# Side-chain replacements in a minibinder against an Hcp family protein

The target was a bacterial Hcp family type VI secretion system effector.

Target sequence: MANLIYLKLTGVTQGLISAGCSSADSIGNKYQTSHEDEIFVYELMNRITRQDNVSLNPVEIRKPIDKATPLLAQALGDNEKLTCEFLFYRTSQSGGNELYFKMVLRDAIINDIQFFYPNSLTHNETQPQESISFKFASIEWEHVVARTSSFLLWTDSTY

Starting binder sequence: GNHGVVWVVRLDIPEFMRRVAAAMRRRPKSAAEAEFRRRRVFLELMMETIEASEAPPALRAQALAFFRSLLAEAEREFAEQQQ

All structures and binding outcomes here were predictions from a scored model of the interface, not measurements.

## Helix 3 and the paired strand

Step 1 made the replacement F67L in binder helix 3, where Phe67 rested against target Ile65. The variant was far inferior to the starting design by the score and was dropped. It could not be placed reliably on the target, which suggested that a branched aliphatic side chain was a poor substitute for a flat ring here.

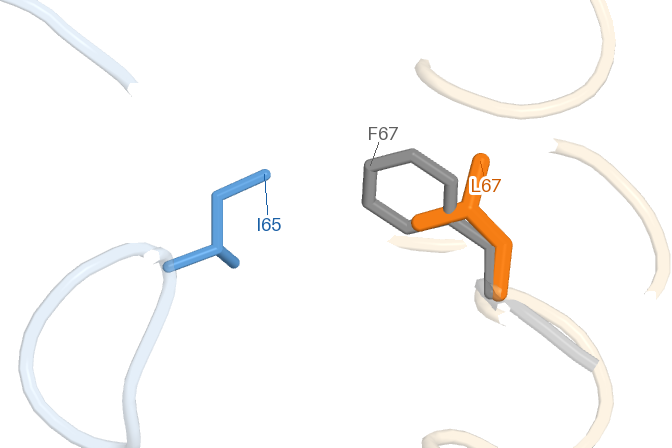
F67L laid onto the earlier design's pose near target Ile65, with the old side chain gray, the new one orange and target residues blue. Only one of the repeated predictions is pictured each time, with dashes for its possible hydrogen bonds; the text counts only contacts that most of the models share.

Step 2 introduced V9L in the binder strand that paired with the target. Val9 shared a backbone hydrogen bond with target Phe115 and lay against Tyr117. The predicted effect was positive, and this variant became the current lead. Leu9 kept the same partners, so the contacts alone did not explain the gain; the longer side chain may have filled the space more snugly.

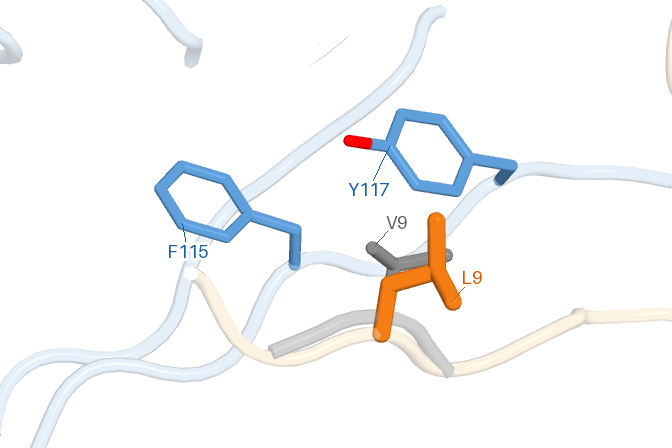
V9L beside target Phe115 and Tyr117.

## Helices 1 and 2

Step 3 tried M17T in binder helix 1, where Met17 lay across target Gln74 and Gly77. The replacement was predicted to be damaging and was not kept. Thr17 only grazed target Gly77 and Asp78. Threonine was probably too short to cover this surface, and its beta branching is also generally unfavorable in helices.

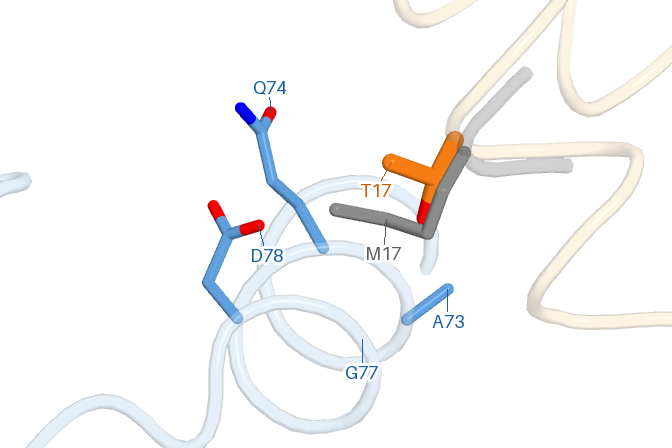
M17T with target Ala73, Gln74, Gly77 and Asp78.

Step 4 made R38A in binder helix 2. Arg38 had contacted target Pro70 and Leu71 and hydrogen-bonded to Gln74. By the score, the variant was inferior to the current lead, so arginine stayed. Ala38 hardly reached target Pro70 and Gln74. Binder Glu35 picked up target Leu71, and binder Arg39 met target Lys67 and bonded to its backbone, but these gains apparently did not make up for arginine's reach and polar tip.

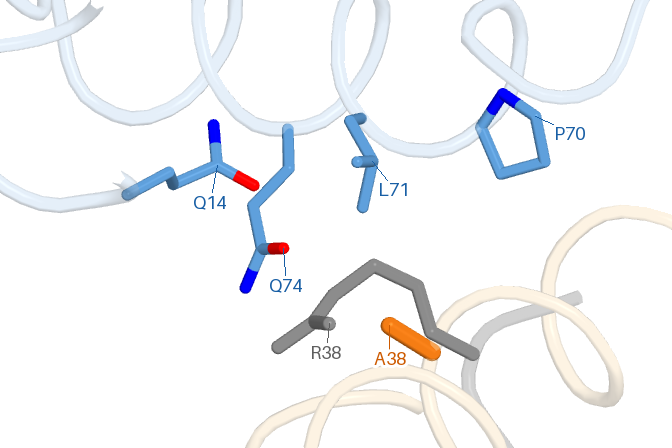
R38A near target Pro70, Leu71 and Gln74.

Step 5, M17K, returned to the binder methionine that covered target Gln74 and Gly77. The predicted effect was strongly negative, and Met17 remained. Lys17 touched target Gly77, hydrogen-bonded to its backbone and formed a salt bridge with Asp78, while binder Leu59 gained target Asn119. These contacts did not explain the drop. Stripping water from the charge may have cost more than the bonds repaid; together with threonine, lysine pointed to a need for both length and nonpolar character.

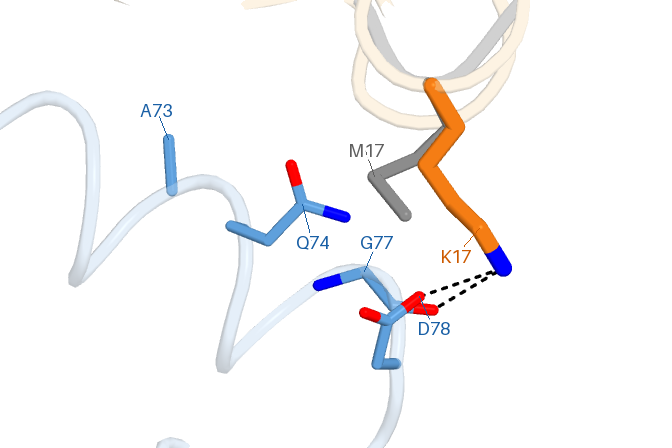
M17K with target Ala73, Gln74, Gly77 and Asp78.

Step 6 introduced F42G in binder helix 2, where Phe42 sat among target Thr69, Pro70 and Phe115. This was predicted to be severely damaging and was discarded. The model no longer settled on a dependable binding arrangement. Glycine likely left a cavity where the ring had linked the target's helix and strand, and it may also have loosened the binder helix.

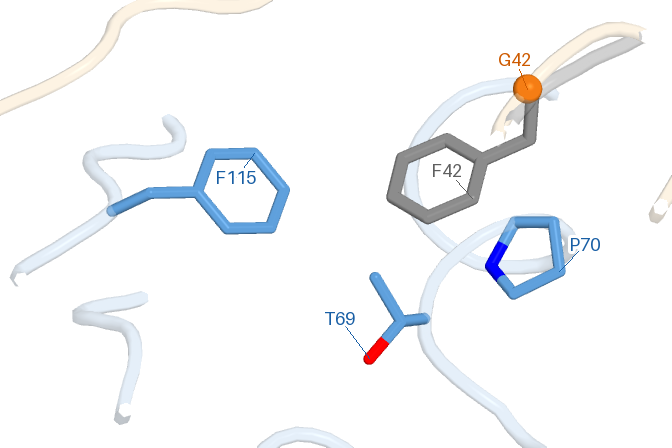
F42G facing target Thr69, Pro70 and Phe115.

## Along helix 3

Step 7 tried F66W, at a binder phenylalanine that leaned on target Pro128. The replacement was predicted to be tolerated, with no clear gain, and was not adopted. Trp66 met the same proline, and binder Leu59 gained contact with target Asn119. The site seemed to have room for a larger ring without rewarding it.

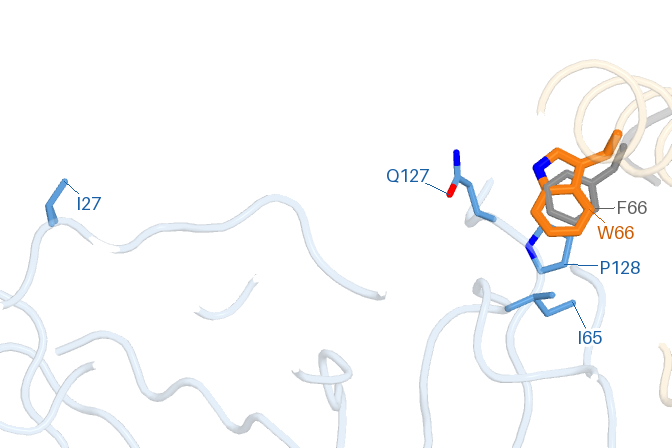
F66W near target Ile65, Gln127 and Pro128.

Step 8 made F67H. In the current lead, binder Phe67 touched target Ile65 and Tyr117. The variant was superior by the score, so F67H was carried forward with V9L. His67 gave up Ile65 but stayed against Tyr117 and hydrogen-bonded to it, while binder Leu59 gained target Asn119. Histidine plausibly preserved the flat ring that leucine had lacked while offering the tyrosine a polar partner.

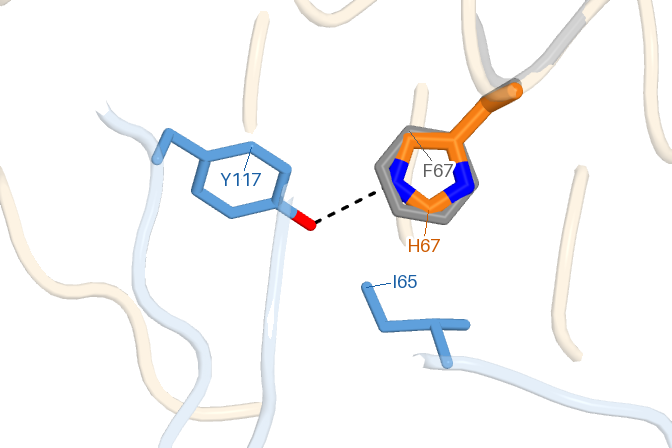
F67H beside target Ile65 and Tyr117.

Step 9 introduced L59R, where binder Leu59 now lay against target Asn119. The predicted effect was neutral, leaving the current lead in place. Arg59 touched the same asparagine, which suggested a position open enough for a charged tip to remain in water.

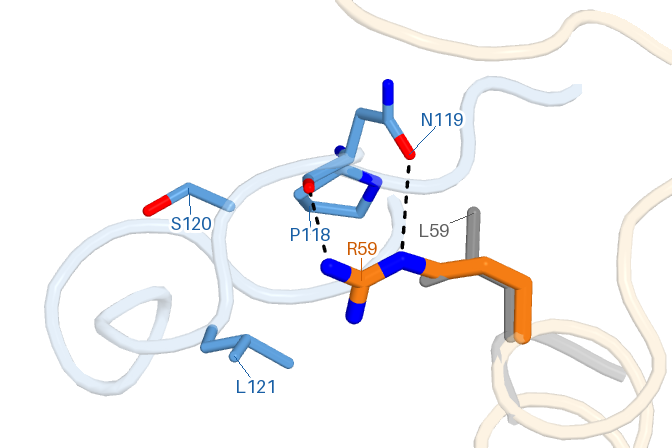
L59R with target Pro118, Asn119, Ser120 and Leu121.

## The loops flanking the strand, and the ends of helix 3

Step 10 tried L11F in the loop after the binder strand, where Leu11 only brushed target Ala73 and Phe115. The variant was inferior by the score and was set aside. Phe11 made fuller contact with Phe115, and binder Phe42 and His67 gained target Ala73 and Ile65, respectively. However, binder Val8 lost target Gln114, and binder Arg38 lost both target Pro70 and its hydrogen bond to Gln74. The bulky ring may have won its own contact by shifting other parts of the interface.

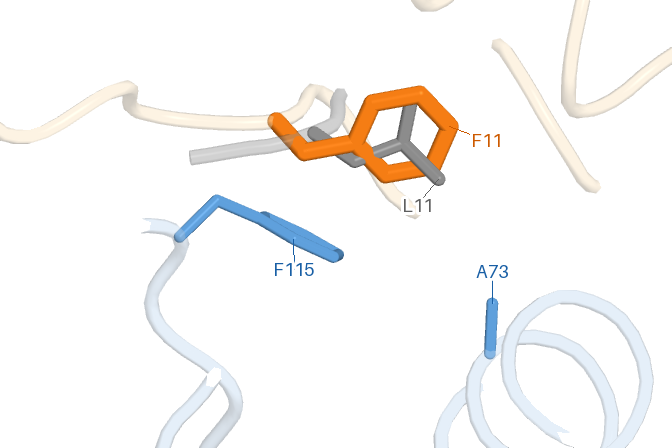
L11F near target Ala73 and Phe115.

Step 11 made V5G in the loop before the binder strand, where the backbone of Val5 hydrogen-bonded to that of target Asn119. Predicted to be advantageous, the replacement joined the current lead. Gly5 kept that bond. Binder Leu59 moved from target Asn119 to Tyr117, and binder Trp7 stopped packing against that tyrosine. Glycine's backbone freedom may have eased the strand pairing, although the contacts gave no clear explanation.

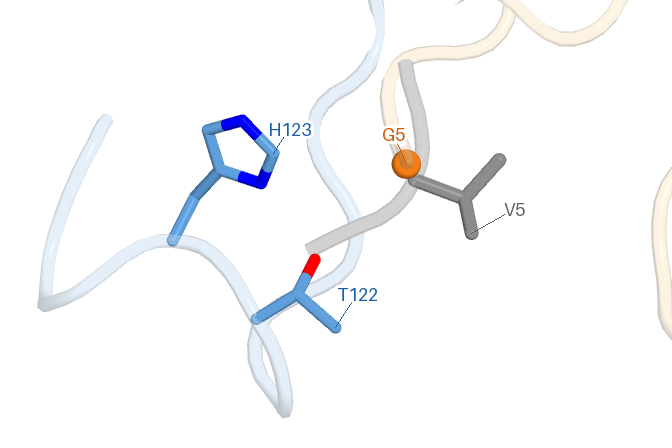
V5G near target Thr122 and His123.

Step 12 introduced L59F in binder helix 3, with Leu59 now resting on target Tyr117. By the score, the variant was about level with the current lead, and it was not retained. Phe59 spread across target Tyr117, Pro118 and Asn119, and binder Gln62 gained a hydrogen bond to the backbone of target Ser120. As with arginine, the position seemed permissive, and broader contact brought no predicted benefit.

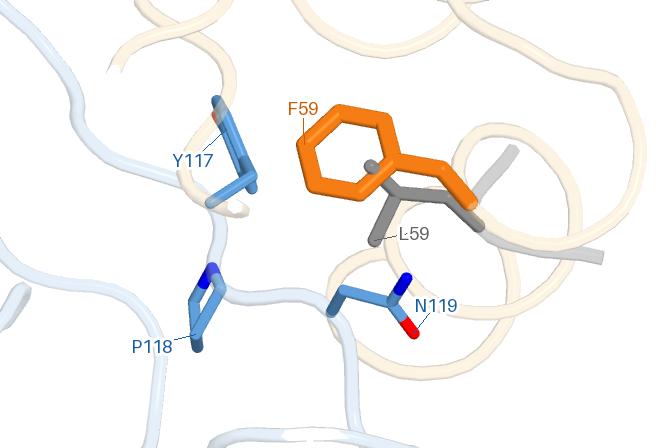
L59F beside target Tyr117, Pro118 and Asn119.

Step 13 tried E77H at the other end of that helix, where binder Glu77 formed a salt bridge with target Lys67. The predicted effect was negligible, and glutamate stayed. His77 had no consistent partner on the target. The salt bridge had probably contributed little, as is common for ion pairs exposed to water.

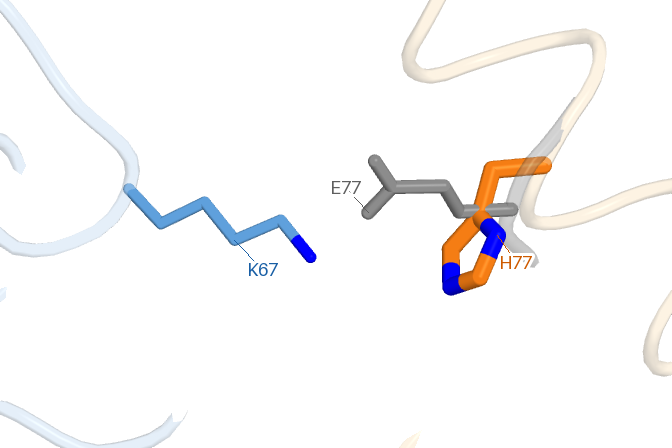
E77H with target Lys67.

Step 14 made G4Y in the binder's N-terminal loop, where Gly4 had only glancing contact with target His123. The change was predicted to be tolerated but brought no advantage, so the current lead stood. Tyr4 formed a backbone hydrogen bond to His123. Such a bond needs no particular side chain, and the ring apparently added little.

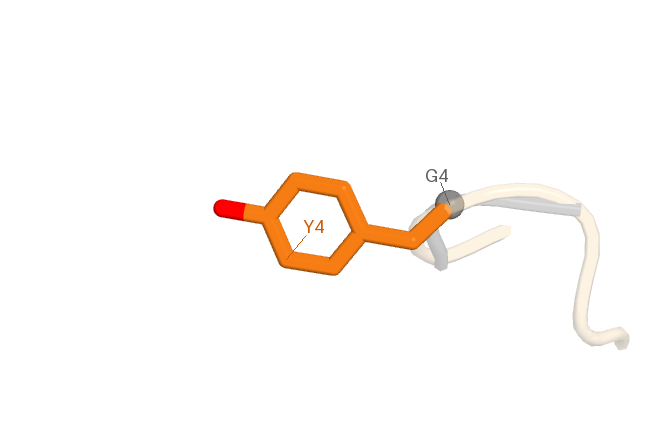
G4Y, with no target residue close enough to be drawn.

Step 15, L11P, revisited the binder leucine that lightly touched target Ala73 and Phe115. The variant was far inferior by the score and was rejected. No trustworthy placement on the target emerged. Proline restricts the backbone and lacks an amide hydrogen, so it may have distorted the loop leaving the strand. Taken with phenylalanine, it suggested that Leu11 mattered more for local shape than for direct contact.

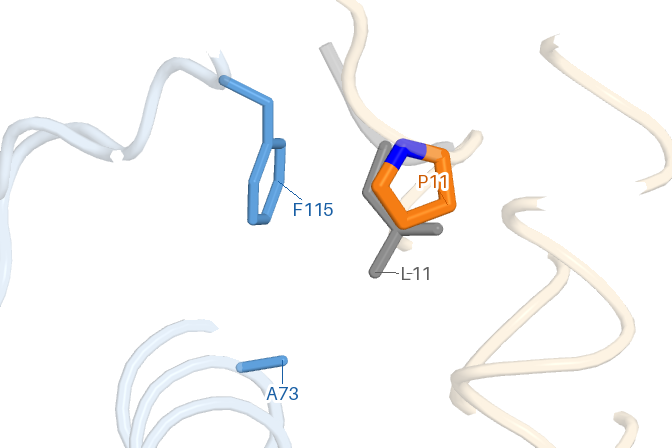
L11P laid onto the earlier design's pose near target Ala73 and Phe115.

Step 16 introduced R10L in the same loop, where binder Arg10 formed a salt bridge with target Asp112 and lay along Gln114. The predicted effect was strongly negative, and arginine was retained. The variant's position on the target became uncertain. Leucine could not pair with the aspartate, and that pairing may have helped hold the binder strand in register.

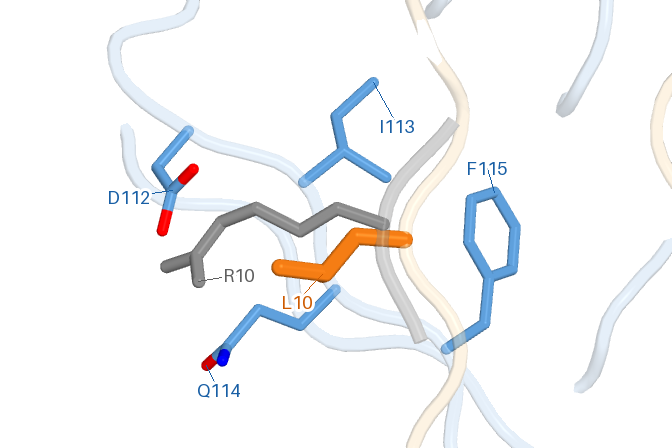
R10L laid onto the earlier design's pose, with target Asp112, Ile113, Gln114 and Phe115.

## The whole interface

The best design of the series was V5G+V9L+F67H. It was far superior to the starting design by the score, and its interface was predicted with confidence.

Final binder sequence: GNHGGVWVLRLDIPEFMRRVAAAMRRRPKSAAEAEFRRRRVFLELMMETIEASEAPPALRAQALAFHRSLLAEAEREFAEQQQ

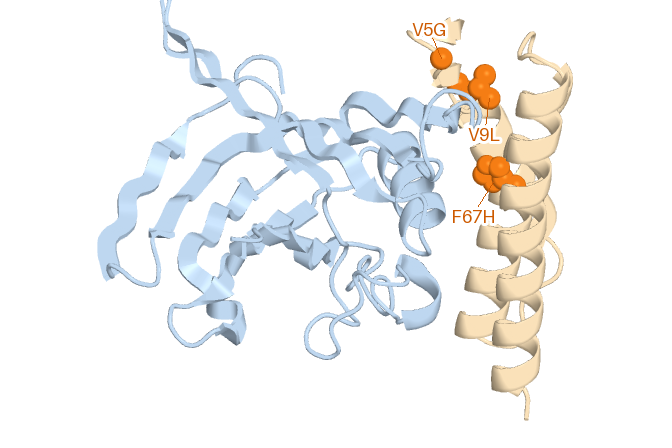
The whole final complex, with the target pale blue, the binder pale orange and the V5G+V9L+F67H positions as orange spheres.

The predictions favored a binder that paired with the target's strand, with backbone hydrogen bonds from binder Gly5, Trp7 and Leu9 to target Asn119, Tyr117 and Phe115. Glycine at binder position 5 and leucine at 9 were each preferred to valine, and position 10 called for arginine opposite target Asp112. Target Tyr117 was a hub, surrounded by binder Leu9, Met46, Ile50, Leu59, Ala63 and His67. At position 67, a flat ring able to hydrogen-bond did best.

Against the target's helical surface, the predictions favored a long nonpolar side chain at binder position 17, a long hydrogen-bond donor at 38 and a large hydrophobic ring at 42. Binder Ile13 and Phe16 also covered this surface but were never varied. Binder positions 4, 59, 66 and 77 accepted the alternatives tried without clear gain.

The binder choices to avoid, by these predictions, were threonine or lysine at 17, truncation at 38 or 42, leucine at 10 or 67, and phenylalanine or proline at 11. An added contact was no guarantee of better predicted binding, particularly when it brought charge onto a packing surface or came at the expense of contacts elsewhere.